Q: The target is an acetyltransferase from Pseudomonadota, possibly just one domain of it: MPYPGSSFTRDLIDMVKSPIVSVLFALHQLVPGNSSNHIRNRIKRWLLARLSIEIGAGSQISPGFFVFRRGNFRCGTDCRLGYGFSVWNHAPFTCGENLLASHGIRVICGTHKTDLDRTDVSGPVNLGDNVWIGANVLIVGPCTIGDNVIVGANSYVTGVIASGTIIGGSPARELHRKPSAKVESQA

The starting minibinder is: MTEEELERELAKEGMTLEEFREDLKMNYRDAREKGYSDDEVVFIYSSDSPEMEEAIRKIIREIKEEEER

Folding the sequences together gives this model.
Amino acid sequence: MPYPGSSFTRDLIDMVKSPIVSVLFALHQLVPGNSSNHIRNRIKRWLLARLSIEIGAGSQISPGFFVFRRGNFRCGTDCRLGYGFSVWNHAPFTCGENLLASHGIRVICGTHKTDLDRTDVSGPVNLGDNVWIGANVLIVGPCTIGDNVIVGANSYVTGVIASGTIIGGSPARELHRKPSAKVESQA
Amino acid sequence: MTEEELERELAKEGMTLEEFREDLKMNYRDAREKGYSDDEVVFIYSSDSPEMEEAIRKIIREIKEEEER
């Protein structure tokens, strides 16, 4: 039986297939994704799907996109993943539809323990629909962000963020204003 | 914040100033169509940094001027 359990066997297979995985990863980085050209974005999403990175239709992926664990990432439709969007997803990352992610966003969904056991610490991150994340925001799991949330630039976000809020700061706190957006509810 | 300082911060993300301007332009237009205010767009990129706020507002003014032509 492979040690440690099945994860060692998968890691060994990935090592043997490194050239193919590396080529696919490099190809996705070369496809420009910050434009409205739907063909280029479809190609990029197709390449990422080969890497088990699921991103819904209509979404745009800017350069510098990084996901640590390829099977632990799901993003809905019509999202914009800004420049340098990086996810360290030892635990799952999910988001709904219409995410607007500005540049420099970093998400940490768990980590290794500091002990020698090398076990992952669970810290999933779940975003709802119509979330707008400002530039250089750091999100640390466990974290749940509801629907219709605005996060100001340079914020540190963790924990549970209620729907319909504007938050900011390090650590992020709810502000006294509500988002102005007129989503499908029309007010 | 100087243009050189902004360029250095953007380069950490692999972004040129021109790429940032184009990305902001697209996001601003989408946000405006959805009913977000200019102040909310500024908050998204600058939060409480007065220097960054001015830079972002300058870009927004340029976008509006382009639309008037």

A: Every structure and every change in binding here comes from computational prediction, with nothing measured in the lab.

Q: Which way does predicted affinity move with Y45H?

A: Sharply downward, so the starting design remains the incumbent, the best so far. Binder Tyr45, in helix 3, rests against target His103, and with histidine there the binder has no reliable placement. The smaller, more polar ring may fill that spot poorly.

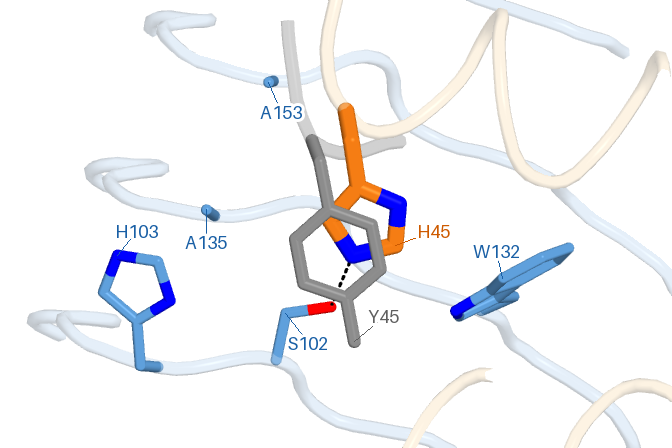
Y45H near target His103, Trp132 and Ala135, with the old side chain gray, the new one orange and target residues blue. Only one of the repeated predictions is pictured each time, with dashes for its possible hydrogen bonds; some don't hold up in repeat predictions, and the text doesn't count them.

Q: By your best estimate, does E19D strengthen, weaken or preserve binding?

A: Strengthens, by this estimate, and Asp19 is carried forward. This helix 2 residue keeps its charge, loses one carbon and still lies against target Tyr83. Elsewhere, binder Asp30 loses its packing with target Arg80. The contacts don't explain the gain.

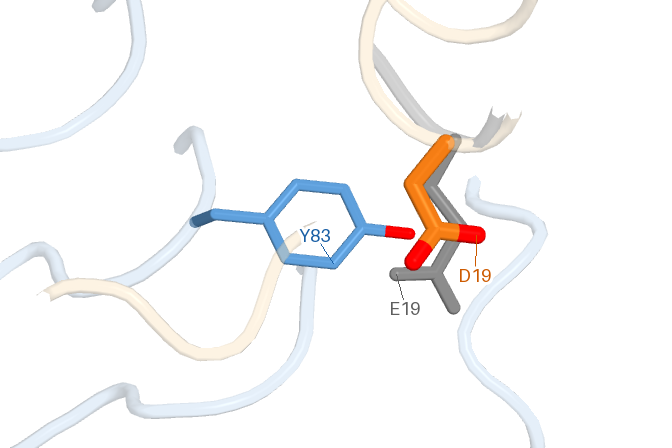
E19D beside target Tyr83.

Q: Does E9N/K34S leave predicted binding unchanged?

A: No, it drops steeply, and the edits are discarded. Binder Glu9, in helix 1, has no consistent target contact, and Lys34, in helix 2, only grazes the target around Leu100 and Lys182. Such light contacts don't explain why the variant finds no dependable pose, though asparagine and serine both tend to destabilize helices.

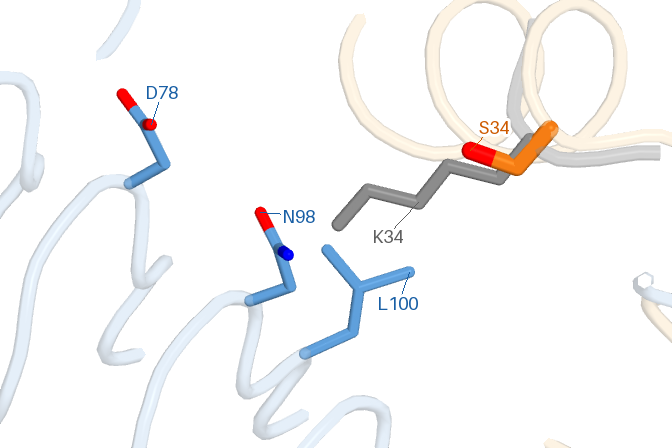
K34S overlaid on the earlier design's pose, near target Asp78, Asn98 and Leu100.

Q: Were the binder to carry S46A/R69Q, how would it fare against the incumbent?

A: Better, by prediction, so both edits stay. Binder position 46 only brushes target Ala153 before and after, and position 69, at the chain's end, makes no lasting contact. Alanine may steady helix 3, but the contacts offer no explanation and neither edit is tested alone.

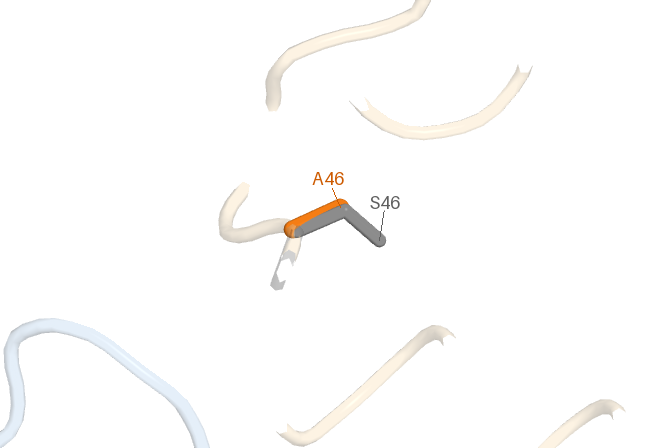
S46A, with no target residue close enough to be drawn.

Q: Would the E13Q/Y36L/F43Q/S47H variant bind more weakly than the incumbent, or more strongly?

A: Much more weakly, the prediction says, with no trustworthy pose. In the incumbent, Glu13 forms a salt bridge with target Arg106, Tyr36 covers target Trp132 and Ile150, and Ser47 hydrogen-bonds to the backbone of target Ala153. Binder Phe43 sits in a hydrophobic patch that includes target Ile150, Ile166 and Leu175. Removing a charge and two aromatic rings together leaves several plausible culprits.

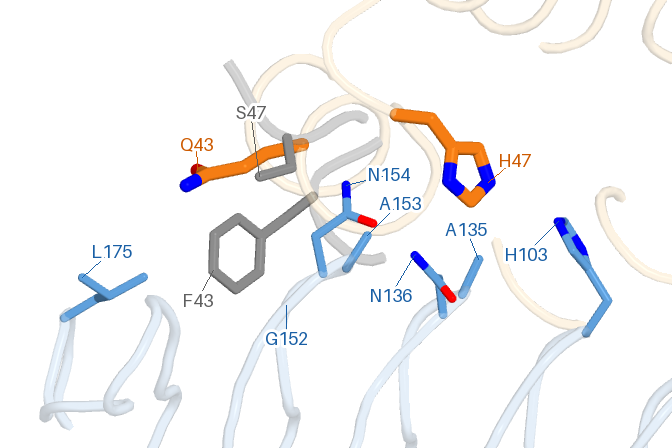
F43Q and S47H near target Gly152, Ala153, Asn154 and Leu175.

Q: If K34R/E40Q were made, would binding suffer?

A: Yes, predicted binding suffers badly, and the binder's placement becomes uncertain. In the incumbent, Lys34 makes a backbone hydrogen bond with target Lys182. Binder Glu40, in helix 3, touches target Ile150 and Pro179 and hydrogen-bonds to Ser180. The bulkier arginine head or the lost negative charge could be responsible; this pair can't separate them.

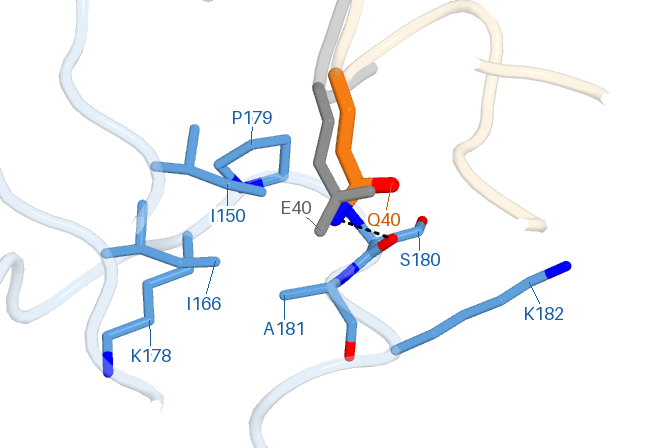
E40Q near target Ile150, Pro179 and Ser180.

Q: Where does predicted affinity go with D23E/D30Q/I44L/S47G?

A: Upward, and all four edits join the incumbent. In helix 2, Asp23 hardly reaches the target, whereas the longer Glu23 lies against target Ser102 and His103, hydrogen-bonding to the histidine's side chain and backbone. Binder Gln30 gains a hydrogen bond to target Arg80 and contact with Trp132.

Binder Leu44 trades target Ile150 for Ile133 while keeping Trp132, Gly134 and its backbone bond to Ala135. Binder Gly47 gives up the serine's hydrogen bond to target Ala153. The extra reach from helix 2 is a plausible benefit, but no single edit can take the credit.

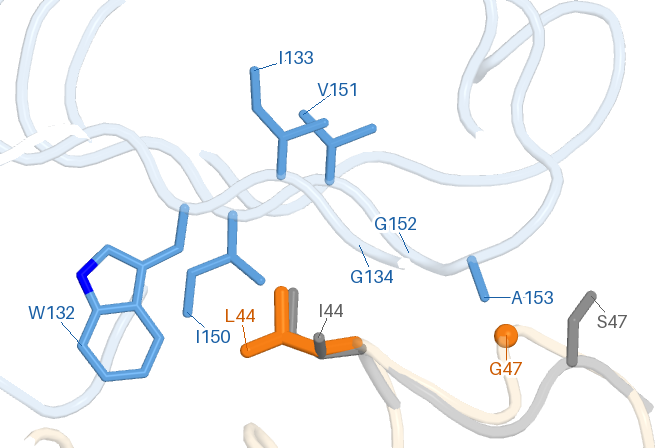
I44L and S47G near target Trp132, Ile133, Gly134 and Ala153.

Q: Would you estimate that E13L/E40Q strengthens, weakens or preserves binding?

A: Weakens, by this estimate, so the incumbent stands. Binder Leu13 touches target His103 and Gly104 but cannot form the salt bridge to Arg106. Binder Gln40 loses the hydrogen bonds to target Ser180 and only skims Ile150 and Ile166. Binder Leu44 picks up target Ile150, apparently too little to offset those losses.

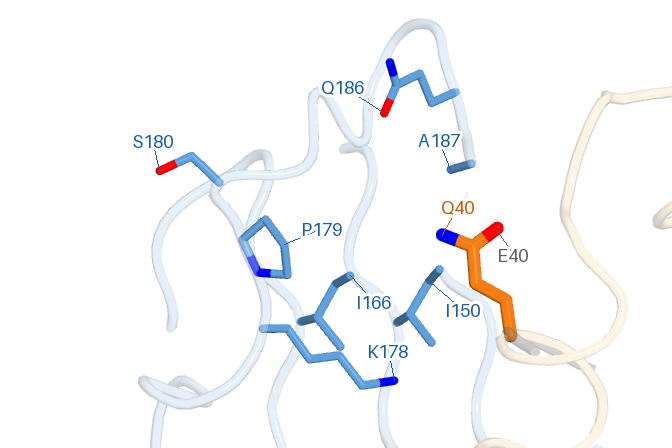
E40Q near target Ile150, Ile166 and Ser180.

Q: Does predicted binding stay the same with E23I/F43W?

A: No, it falls a long way, and no convincing pose remains. Isoleucine cannot make binder Glu23's hydrogen bonds to target His103. Tryptophan may also be too large for the space binder Phe43 occupies against target Gly152, Ile166, Ile167 and Leu175. Either edit could account for the fall.

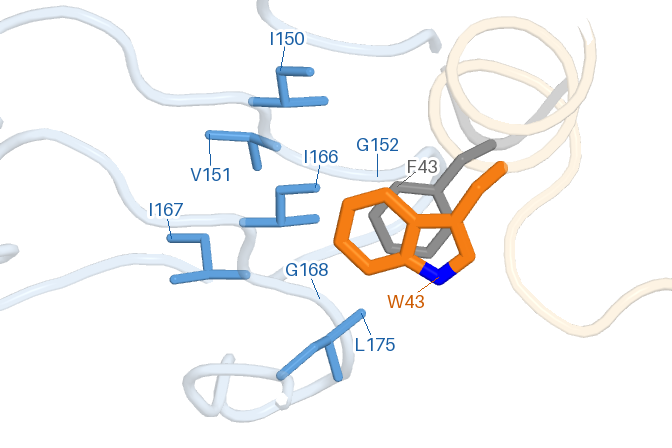
F43W overlaid on the earlier design's pose, near target Gly152, Ile166, Ile167 and Leu175.

Q: How would a binder carrying M26F compare with the incumbent?

A: Likely on par in predicted binding, so Met26 stays. Both side chains lean on target Arg80 from helix 2, which suggests that spot accepts either a flexible chain or a ring. Binder Gln30 loses its hydrogen bond to target Arg80 at no evident net cost.

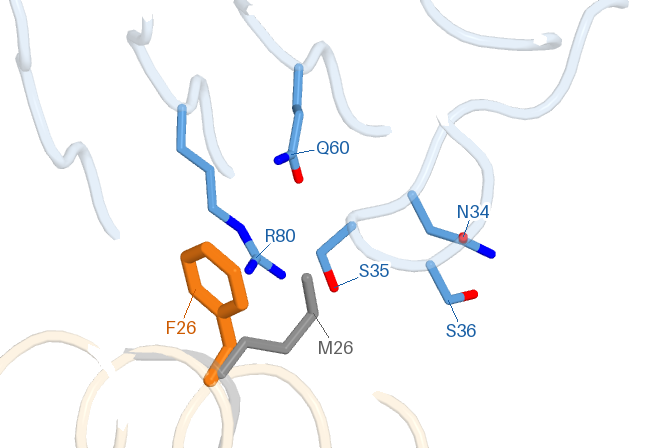
M26F near target Arg80 and Gln60.

Q: Is the E40M variant a weaker binder than the incumbent, or a stronger one?

A: Stronger, according to the prediction, and Met40 is adopted. It gives up the glutamate's hydrogen bonds to target Ser180 and settles against Trp132 and Ile150, a greasy surface that probably suits a flexible, nonpolar side chain. Those Ser180 bonds are thus dispensable when something suitable replaces them.

Helix 2 contacts shift too. Binder Asn27 gains hydrogen bonds to target Ser102 and Trp132, while binder Gln30 loses its bond to target Arg80 and meets Leu100.

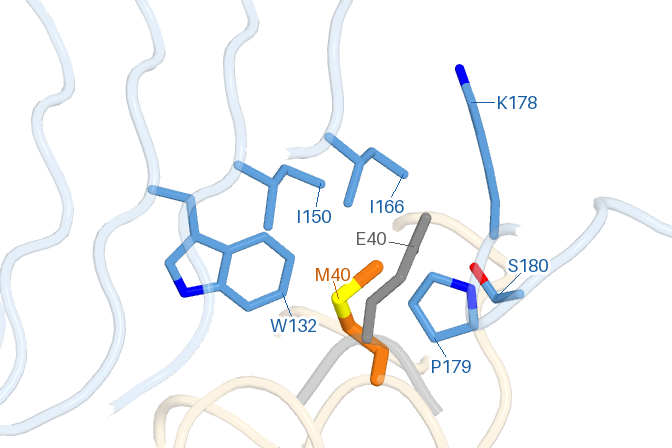
E40M near target Trp132, Ile150 and Ser180.

Q: Would M40L/L44V/A46V/G47Y hurt binding?

A: Yes, heavily, in the prediction. Binder Leu40 keeps target Ile150 and reaches Ile166 but leaves Trp132. Binder Val44 retains the leucine's contacts, while Val46 and Tyr47 scarcely meet the target. Elsewhere, binder Lys34 loses target Trp132 and binder Phe43 loses target Gly168, though binder Ala31 regains the tryptophan. These modest shifts don't fully explain the drop; two β-branched valines may also strain helix 3.

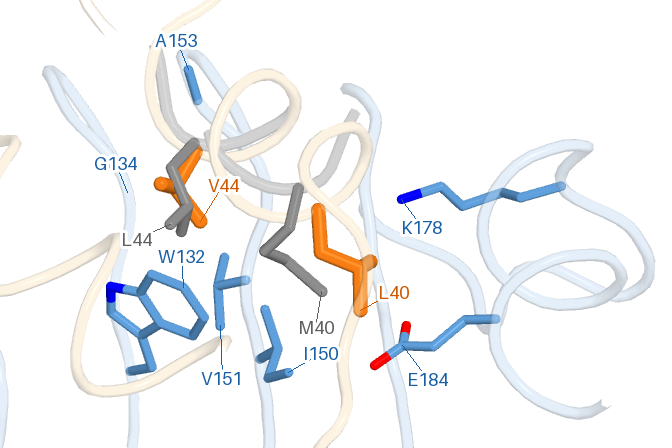
L44V and M40L near target Trp132, Gly134 and Ile150.

Q: In which direction does K34Y take the predicted affinity?

A: Nowhere much, and the incumbent keeps Lys34. Lysine and tyrosine both rest on target Trp132, so a hydrocarbon stem seems to serve about as well as a ring. Binder Asn27 adds packing with that tryptophan, while binder Phe43 slips away from target Gly168.

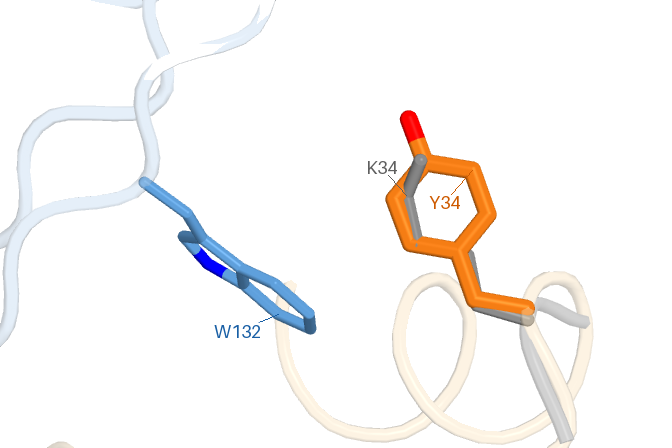
K34Y beside target Trp132.

Q: What is your estimate for L10Q/E13G/E23S/A46I: is binding strengthened, weakened or preserved?

A: Greatly weakened, by this estimate. Binder Gly13 has no side chain to pair with target Arg106, Ser23 loses the hydrogen bonds to target His103, and Gln10 drops a faint contact with that histidine. Binder Asp19 also lets go of target Tyr83. New backbone hydrogen bonds, from binder Ile46 to target Asn154 and binder Gly14 to target Tyr83, seem poor compensation for so many lost polar anchors.

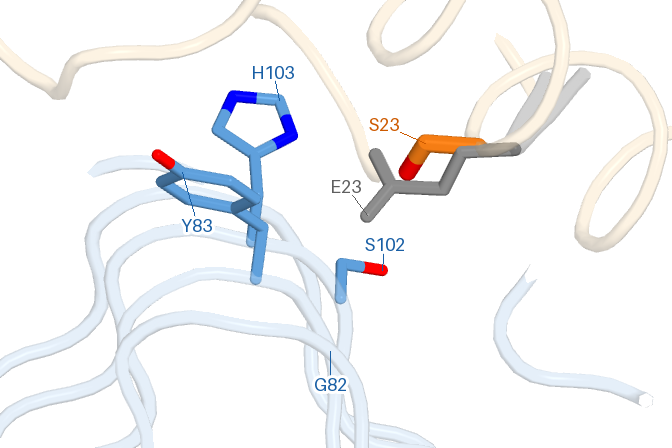
E23S near target Tyr83, Ser102 and His103.

Q: Is predicted binding unaffected by E13N/M15T/F43E/L44F?

A: No, it goes far down, and the binder has no settled position. Binder Asn13 lacks the charge for target Arg106, and Thr15 shortens a loop residue that spans target Tyr83 and His103. In helix 3, Glu43 brings a charge to the hydrophobic patch, and Phe44 adds bulk where leucine meets target Trp132 and Gly134. Any of these might contribute.

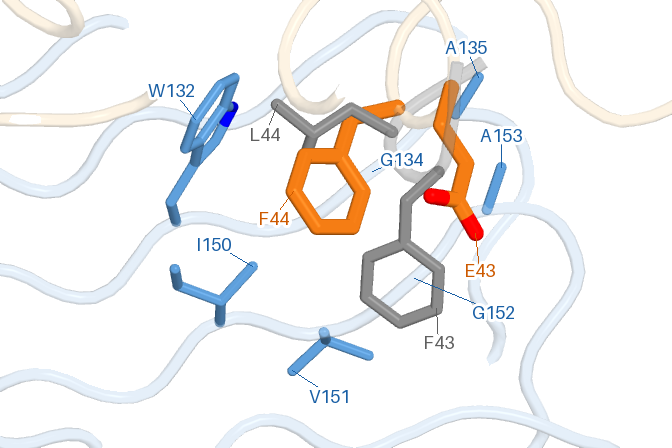
L44F and F43E near target Trp132, Gly134, Ile150 and Gly152.

Q: With F20Y/F43E, how would the binder fare relative to the incumbent?

A: Far worse, by prediction, again without a reliable pose. Binder Tyr20 adds a hydroxyl to a helix 2 ring that touches target His103. Binder Glu43 looks the likelier cause, since a carboxylate is ill suited to target Ile150, Ile166 and Leu175, but that edit never appears alone.

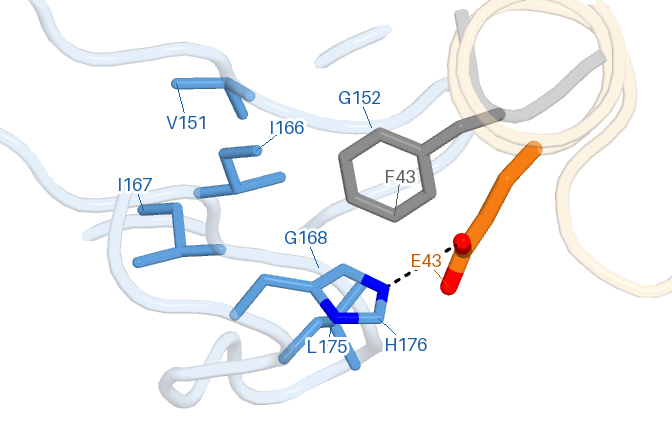
F43E near target Gly152, Ile166 and Leu175.

Q: Would E23Y/L44F make binding weaker or stronger?

A: Much weaker, as predicted, and the variant cannot be placed with confidence. Binder Tyr23 swaps the carboxylate that bonds to target His103 for a large ring. Binder Phe44 may crowd target Trp132 and Gly134, straining the backbone bond to Ala135. The two effects can't be told apart here.

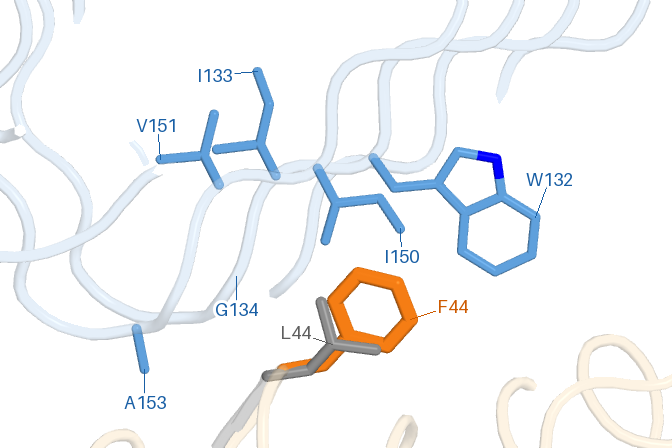
L44F near target Trp132, Ile133 and Gly134.

Q: Which design comes out best overall?

A: The one carrying E19D/D23E/D30Q/E40M/I44L/S46A/S47G/R69Q, which is predicted to bind far better than the start and has a confidently modelled interface. Its sequence is: MTEEELERELAKEGMTLEDFREELKMNYRQAREKGYSDDMVVFLYAGDSPEMEEAIRKIIREIKEEEEQ

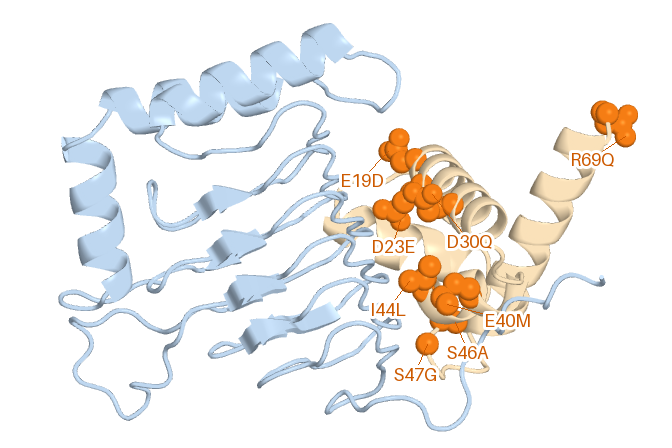
The final complex, with the target pale blue, the binder pale orange and side chains that differ from the start as orange spheres.

Q: What does this target want from a binder?

A: The predictions favor nonpolar side chains of the right size on helix 3. Binder Met40 covers target Trp132 and Ile150, Phe43 fills the patch around target Ile166 and Leu175, and Leu44 lies over target Trp132 and Gly134. The backbones of binder Phe43 and Leu44 bond to target Ala153 and Ala135, respectively. Binder Tyr36 adds cover on the tryptophan, and Tyr45 meets target His103 and Ala135.

From helices 1 and 2, they favor well-placed polar groups: Glu13 for target Arg106, Asp19 for target Tyr83, Glu23 for target His103, and Asn27 for target Ser102 and Trp132. Binder Met15 and Phe20 also flank that histidine. Positions 26 and 34 tolerate aromatic rings without gaining from them.

They disfavor histidine at binder position 45. Variants that replace Phe43, remove the acid at 13 or 23, or put glutamine at 40 or phenylalanine at 44 also do worse. Those edits always come with others, so the case against each is less certain.